# Residue replacements in a minibinder against a stress-response A/B barrel protein

The target was a stress-response A/B barrel domain-containing protein from Actinomycetes, possibly a single domain of it. The binder was a helical miniprotein of 93 residues.

Target sequence: MIRNVVVGVAKDGVTAEQVEEALQALRDLRVEGLEFDLLAGQDRGLRPGNASYCLTVDFPDDEAYRVYDADPEHNRIRQELFAPISTEIRRIQFALPDHH

Starting binder sequence: ESSLEKALKKYFKKFNPKRFYRYYEYYYNLYKKNGYFTESMIEALKFLYALAKAAPAKGPKAKKIKKKLVAGFAALLALAKKKGKKKDKDDDV

Predicted structure:
């Protein structure tokens, strides 16, 4: 199982409502033939210098991630809702441990 | 079995030219609108190109359609190489 993590920093003047609209669009996203678990939220402001939002998407394998990444609706959401409100976006994909 | 063959079987359960064509149209139209390719677009196109090449096509009609799709993705990748990456903020998406 692969966890895709995205952390973003909002531009000055971007509202919490704008960030939530972008996150909700991803929560609503469906990709044909793909099952994935998505969690998303805004930063809680518990420390200065924090990013603004985070999302995680868990995929059964790397191929599922590649299908998600190439999906046109996913890319539309990224380009139209996330890029315009963000000064920085970082991402990582890592394997989840099978045991503890 | 390659990871591309696994993806084709699991998430593109059969050769579906309409799905590949929809993906091609999206990236072509995005390039036309923006005038550039991002790193993310190029990675997606490389995956779609490899997947289209690996797709089984049976019969002359399906082989002809597959040939067109493969050529289309190859042409977009060649155009991306010629134009270069316009945006290199990979942390951008």
């Amino acid at each position: 199982m692969i966890r895709n993590v995205v952390v973003g920093v909002a531009k000055d003047g971007v509202t919490a409502e704008q960030v939530e609209e972008a996150l909700q669009a991803l929560r609503d996203l469906r990709v044909e033939g793909l099952e994935f678990d998505l969690l998303a939220g805004q930063d809680r402001g518990l420390r200065p210098g924090n990013a603004s939002y985070c999302l995680t998407v868990d995929f059964p394998d790397d191929e599922a991630y590649r299908v998600y990444d190439a999906d046109p609706e996913h890319n539309r959401i990224r380009q139209e809702l996330f890029a315009p409100i963000s000064t920085e976006i970082r991402r990582i994909q890592f394997a989840l441990p099978d045991h503890h | 079995e390659s990871s591309l063959e696994k993806a084709l079987k699991k998430y593109f359960k059969k050769f579906n030219p309409k799905r590949f064509y929809r993906y091609y149209e999206y990236y072509y139209n995005l390039y036309k609108k923006n005038g550039y390719f991002t790193e993310s677009m190029i990675e997606a196109l490389k995956f779609l190109y490899a997947l289209a090449k690996a797709a089984p096509a049976k019969g002359p009609k399906a082989k002809k359609i597959k040939k067109k799709l493969v050529a289309g993705f190859a042409a977009l990748l060649a155009l991306a190489k010629k134009k270069g990456k316009k945006k290199d903020k990979d942390d951008d998406v």

The site on the target comprised loop residues Glu32 to Leu34, a largely helical stretch from Pro60 to Gln79, and a strand from Thr87 to Arg91. All structures and effects on binding were computed from a model's assessment of the interface, not measured.

Each trial altered the best design so far, called the template. The first template was the starting binder, which the model could not place reliably on the target.

## Trial 1: Phe47Gln + Val93Ala

Binder Phe47 lay in helix 3 and Val93 ended the tail, neither with assignable contacts. Versus the template, predicted binding was weaker, and the pair was dropped. The variant also lacked a reliable placement, so contacts could not explain the decline.

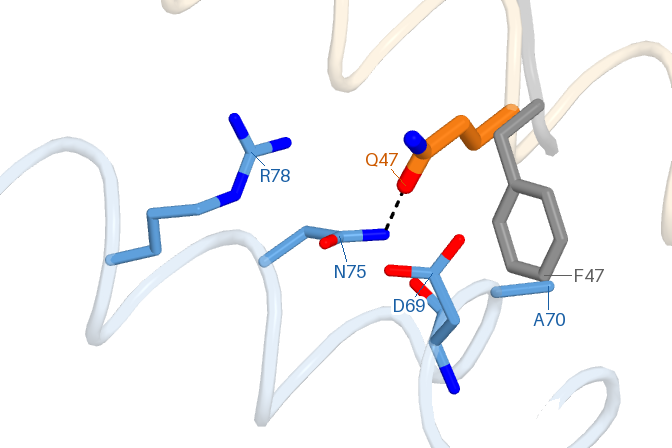
Phe47Gln, with the old binder superposed on the new pose, showing the old side chain in gray, the new in orange, and target Asp69, Ala70, Asn75 and Arg78 in blue. The close-ups each come from a single predicted structure, whose polar contacts are dashed; a bond that most other predictions lack is treated as absent in the text.

## Trial 2: Phe12Tyr

This replacement added a hydroxyl to binder Phe12, a helix 1 residue with no established partners. Per the model, binding moved downward, and the template stood. The pose remained uncertain, though the ring's surroundings may have disfavored a polar group.

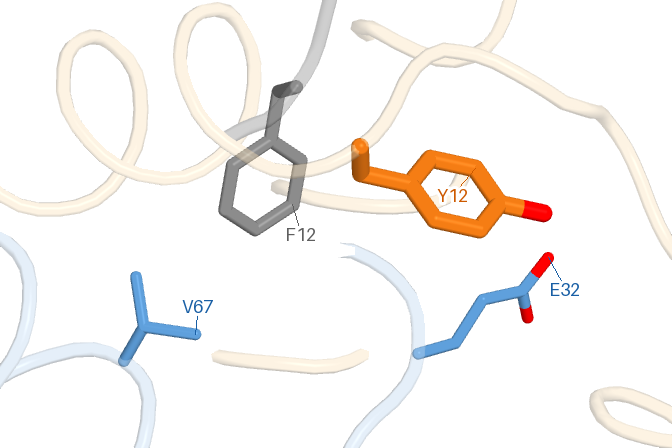
Phe12Tyr with target Glu32 and Val67.

## Trial 3: Ala7Gln + Asp92Leu

Binder Ala7 in helix 1 and Asp92 in the tail likewise had no defined contacts. The variant was predicted to bind about as tightly as the template, which was retained. No dependable pose emerged.

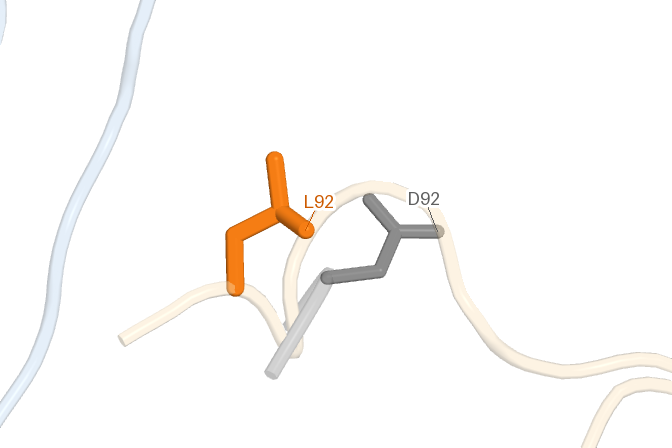
Asp92Leu, with the old binder superposed on the new pose and no target residue near enough to draw.

## Trial 4: Val93Tyr

The binder's terminal valine, still without known partners, became tyrosine. Against the target, this variant performed better in the prediction and became the template.

The binder now had a defined pose, in which Tyr93 grazed target Ser86, Thr87 and Glu88. The larger ring may have helped settle the tail beside the strand, although such light contact hardly explained the whole gain.

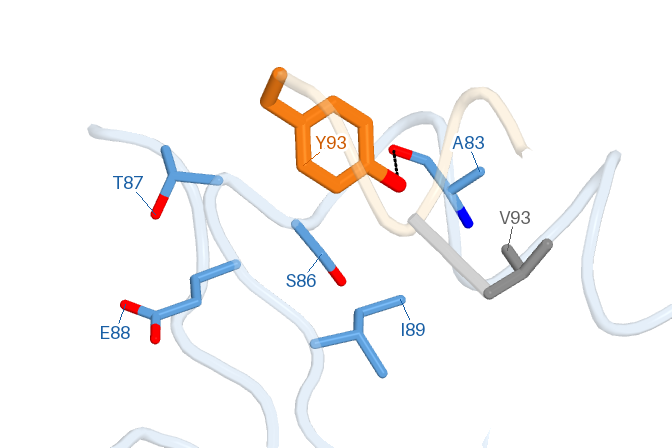
Val93Tyr, with the old binder superposed on the new pose, beside target Ala83, Ser86, Thr87, Glu88 and Ile89.

## Trial 5: Tyr11Val + Tyr93Asn

In helix 1, binder Tyr11 rested against target Leu34, Asp61, Glu63, Ala64 and Val67 and hydrogen-bonded to Asp61. Binder Tyr93 brushed target Ser86 to Glu88. The pair was predicted to reduce affinity greatly and was discarded.

The defined pose disappeared. Valine could supply neither tyrosine's reach nor its hydroxyl, a plausible cause, but two rings had been removed at once.

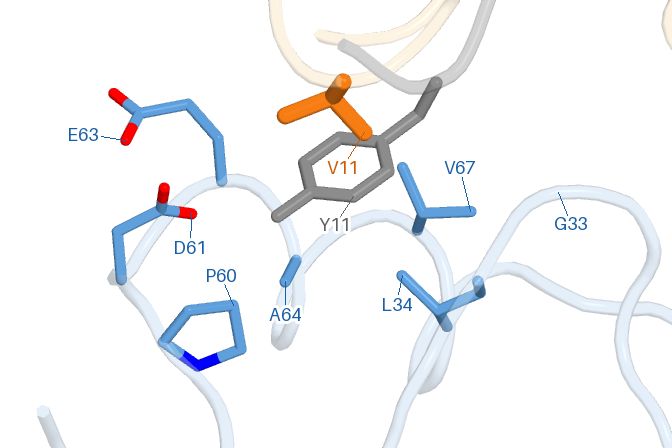
Tyr11Val with target Gly33, Leu34, Pro60, Asp61, Glu63, Ala64 and Val67.

## Trial 6: Arg19Lys + Asp91Lys

Binder Arg19, in helix 2, lay against target Glu32, forming a salt bridge to its side chain and a hydrogen bond to its backbone. In the tail, binder Asp91 paired with target Arg91. Versus the template, computed binding was weaker, and neither replacement was kept.

Placement became uncertain. Lysine may have been a poor substitute for arginine's branched hydrogen-bonding group, or the reversed tail charge may have repelled target Arg91.

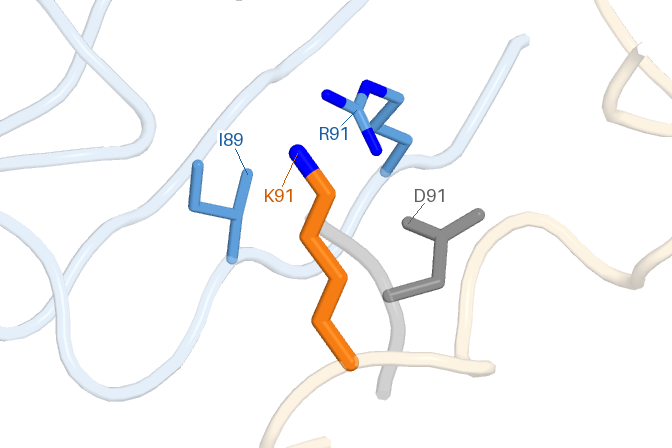
Asp91Lys, with the variant superposed on the earlier pose, beside target Ile89 and Arg91.

## Trial 7: Arg19Tyr

Binder Arg19, the partner of target Glu32, was next replaced alone. Modelled binding moved downward, leaving the template unchanged. No reliable pose remained, perhaps because tyrosine could donate a hydrogen bond but could not form the salt bridge.

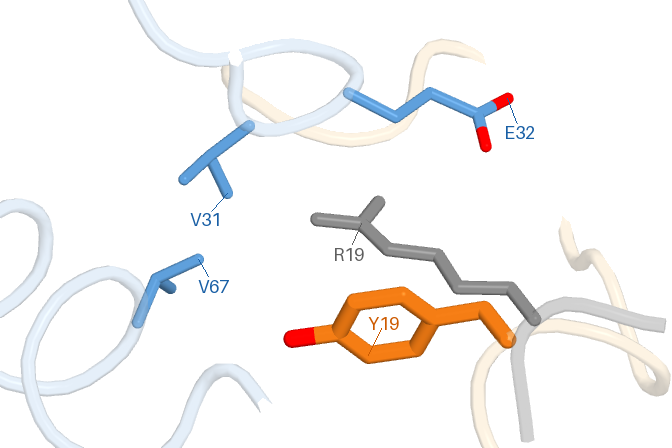
Arg19Tyr with target Val31, Glu32 and Val67.

## Trial 8: Asn16Ser + Ala44Lys

Binder Asn16, in a loop, hydrogen-bonded to target Glu32, while Ala44 in helix 3 touched target Ala70. The variant was expected to bind much like the template and was not adopted.

Ser16 made no persistent contact. Lys44 lay against target Asp69 and Ala70, with a salt bridge to Asp69 and a hydrogen bond to Asn75. Elsewhere, binder Ser3 lost its hydrogen bond to target Glu63, and binder Asp91 its salt bridge to target Arg91. Gains and losses apparently balanced.

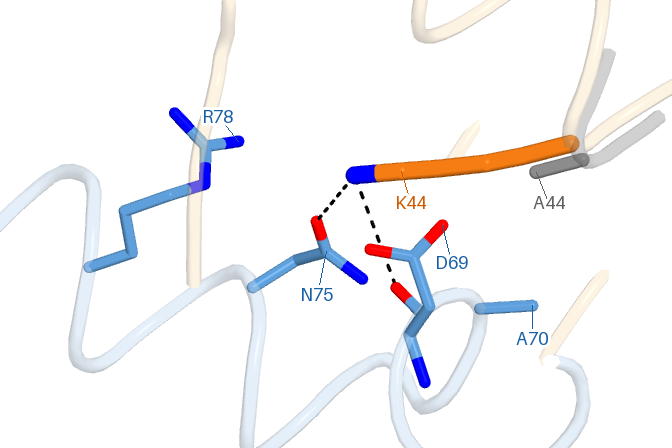
Ala44Lys with target Asp69, Ala70, Asn75 and Arg78.

## Trial 9: Arg19Ile

Isoleucine replaced the binder arginine that engaged target Glu32. In the model, this variant performed far worse than the template and was rejected. It had no trustworthy pose, probably because a short, nonpolar side chain offered Glu32 neither charge nor a hydrogen bond.

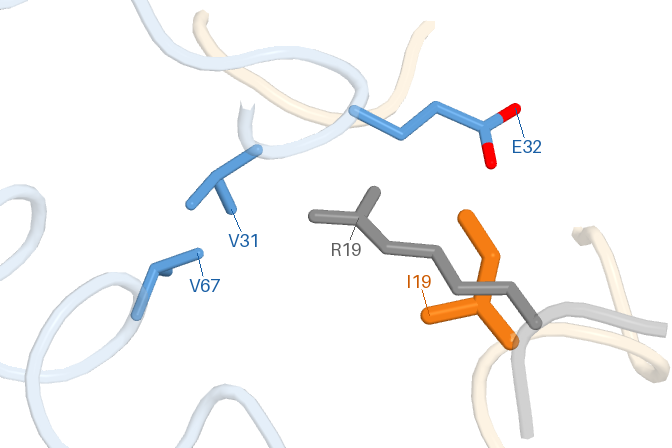
Arg19Ile with target Val31, Glu32 and Val67.

## Trial 10: Tyr26Arg + Leu48Phe

Binder Tyr26, in helix 2, contacted target Pro72 and Asn75 and hydrogen-bonded to Gln79. Binder Leu48, in helix 3, met target Ala70. The pair was predicted to reduce affinity, so the template stayed.

The model no longer settled on a placement. Losing the ring against Pro72 or crowding Ala70 could each have contributed.

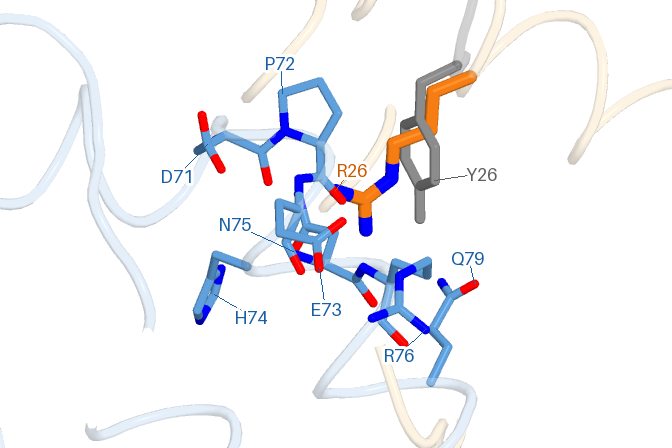
Tyr26Arg, with the variant superposed on the earlier pose, beside target Asp71 through Arg76 and Gln79.

## Trial 11: Tyr11Arg + Tyr27Met

Binder Tyr11 covered the target patch around Leu34, Asp61 and Val67, while Tyr27 in helix 2 hydrogen-bonded to target Asn75 and the Ala70 backbone. Versus the template, predicted binding was far weaker, and both replacements were dropped.

Contacts could no longer be assigned. Methionine lacked the hydroxyl, and arginine brought charge to a partly nonpolar patch; either might have been responsible.

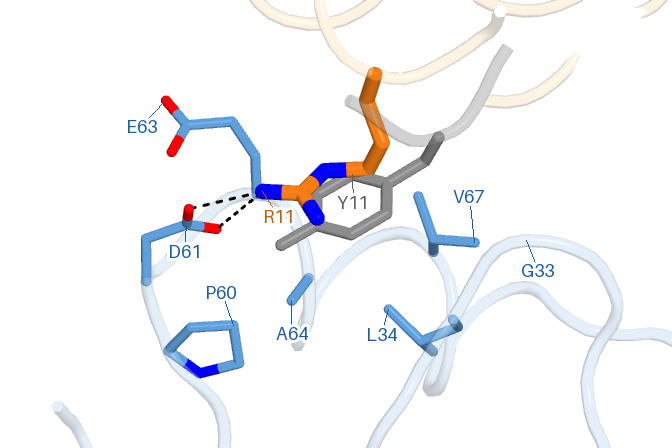
Tyr11Arg with target Gly33, Leu34, Pro60, Asp61, Glu63, Ala64 and Val67.

## Trial 12: Lys10His + Leu48Trp

Binder Lys10, in helix 1, formed a salt bridge with target Asp61, and binder Leu48 touched target Ala70. Per the model, binding moved sharply downward, and the template was retained.

The pose became unreliable. Mostly neutral histidine probably forfeited the salt bridge, and tryptophan may have been too bulky, but the effects were not separated.

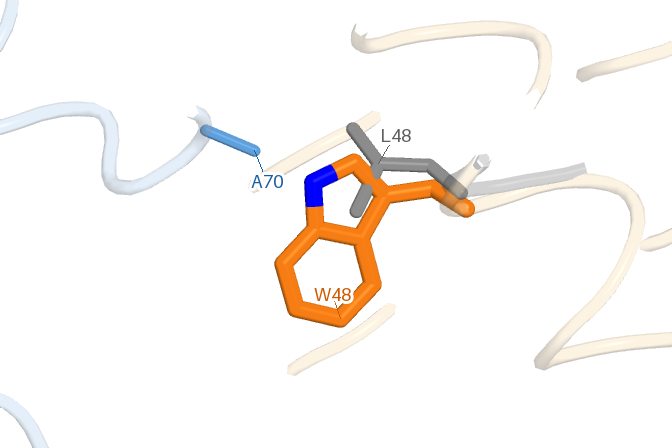
Leu48Trp with target Ala70.

## Trial 13: Arg19His

Histidine took the place of binder Arg19 opposite target Glu32. The variant was predicted to bind more loosely than the template and was set aside. Its placement was uncertain; histidine presumably lacked arginine's reach and steady charge.

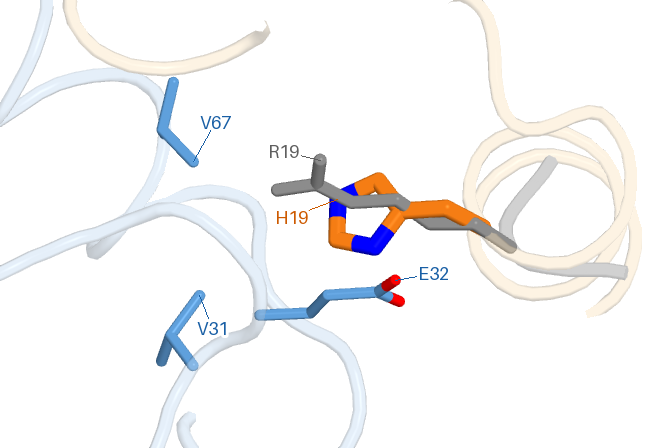
Arg19His with target Val31, Glu32 and Val67.

## Trial 14: Tyr11Asn

Binder Tyr11, with its broad packing and hydrogen bond to target Asp61, was now changed alone. The variant performed worse than the template in the prediction and was not kept. The loss of a defined pose suggested that a small polar group could not stand in for the phenolic ring.

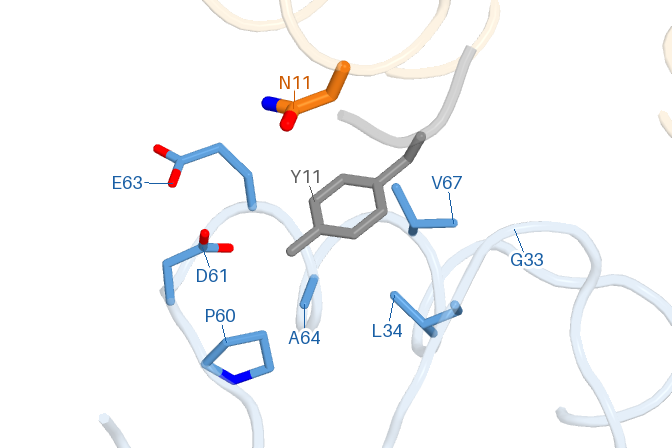
Tyr11Asn, with the variant superposed on the earlier pose, beside target Gly33, Leu34, Pro60, Asp61, Glu63, Ala64 and Val67.

## Trial 15: Leu8Phe + Glu43Asp

Neither binder Leu8 in helix 1 nor Glu43 in helix 3 consistently touched the target. The pair was predicted to enhance affinity greatly, and the variant became the template.

The new side chains made no steady target contact either. Elsewhere, binder Ser40 gained a hydrogen bond to target Arg78, while binder Asp90 and Tyr93 gained packing against target Ile89 and Arg90, respectively. Binder Ser3 lost its packing against target Glu63, and binder Asn16 and Tyr26 lost their respective hydrogen bonds to target Glu32 and Gln79. The helices may have shifted, but neither replacement could be credited alone.

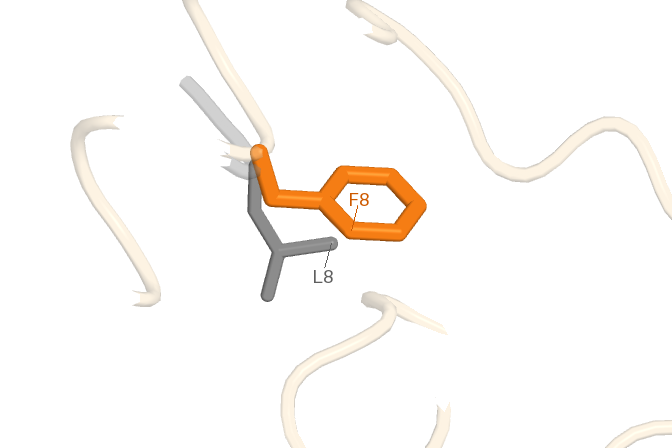
Leu8Phe, with no target residue near enough to draw.

## Trial 16: Pro17Leu + Leu69Ile

Binder Pro17 in helix 2 and Leu69 in helix 4 had no persistent target partners. Versus the template, predicted binding was stronger, and both replacements were carried forward.

Neither new residue engaged the target steadily. However, binder Arg22 gained a salt bridge to target Asp71 and contact with Pro72, and binder Tyr23 came against target Ala70. Removing proline may have adjusted helix 2, although Leu69Ile could also have contributed.

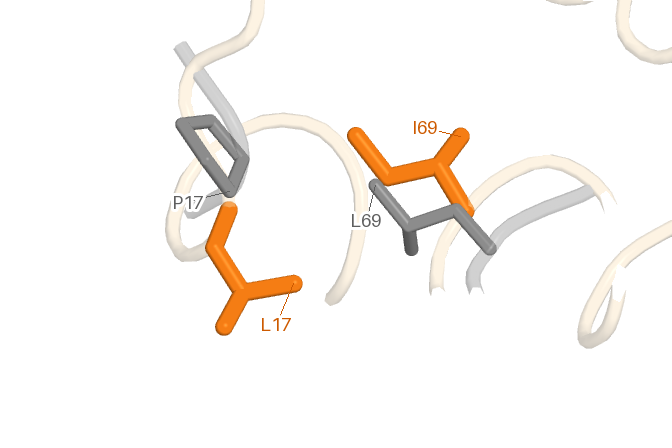
Pro17Leu + Leu69Ile, with no target residue near enough to draw.

## The resulting design

The best design carried Leu8Phe + Pro17Leu + Glu43Asp + Leu69Ile + Val93Tyr. It was predicted to bind far better than the starting binder, through a confidently modelled interface.

Final binder sequence: ESSLEKAFKKYFKKFNLKRFYRYYEYYYNLYKKNGYFTESMIDALKFLYALAKAAPAKGPKAKKIKKKIVAGFAALLALAKKKGKKKDKDDDY

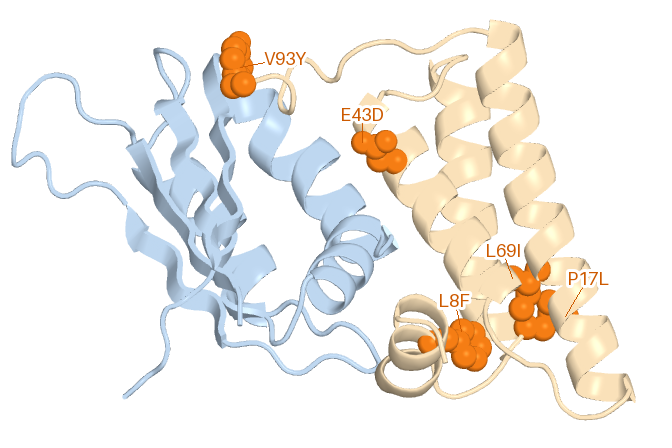
The final complex, with the target pale blue, the binder pale orange, and side chains that differ from the start as orange spheres.

## What the target wants from a binder

The predictions most clearly favored two binder residues: Tyr11, covering the target patch around Leu34 and Val67 while bonding to Asp61, and Arg19, pairing with target Glu32. Every variant that altered either fared worse. Tyrosine was also preferred to valine at binder position 93, where it finally lay against target Glu88 and Ile89.

Support for other positions came from paired replacements or modelled contacts. Binder Tyr23, Tyr26 and Tyr27 supplied rings and hydrogen bonds along target Ala70 to Asn75, and binder Ser40 bonded to target Arg78. Binder Phe12 and Phe47 met target Val67, while binder Ala44 and Leu48 met target Ala70. Binder Lys10, Arg22 and Asp91 complemented the charges of target Asp61, Asp71 and Arg91, respectively.

The predictions argued against removing these rings or adding a hydroxyl to binder Phe12 and, less certainly, against enlarging binder Leu48 or breaking the charge pairs. They favored preserving the contact residues while varying positions outside the interface, where replacements appeared to improve the fit indirectly.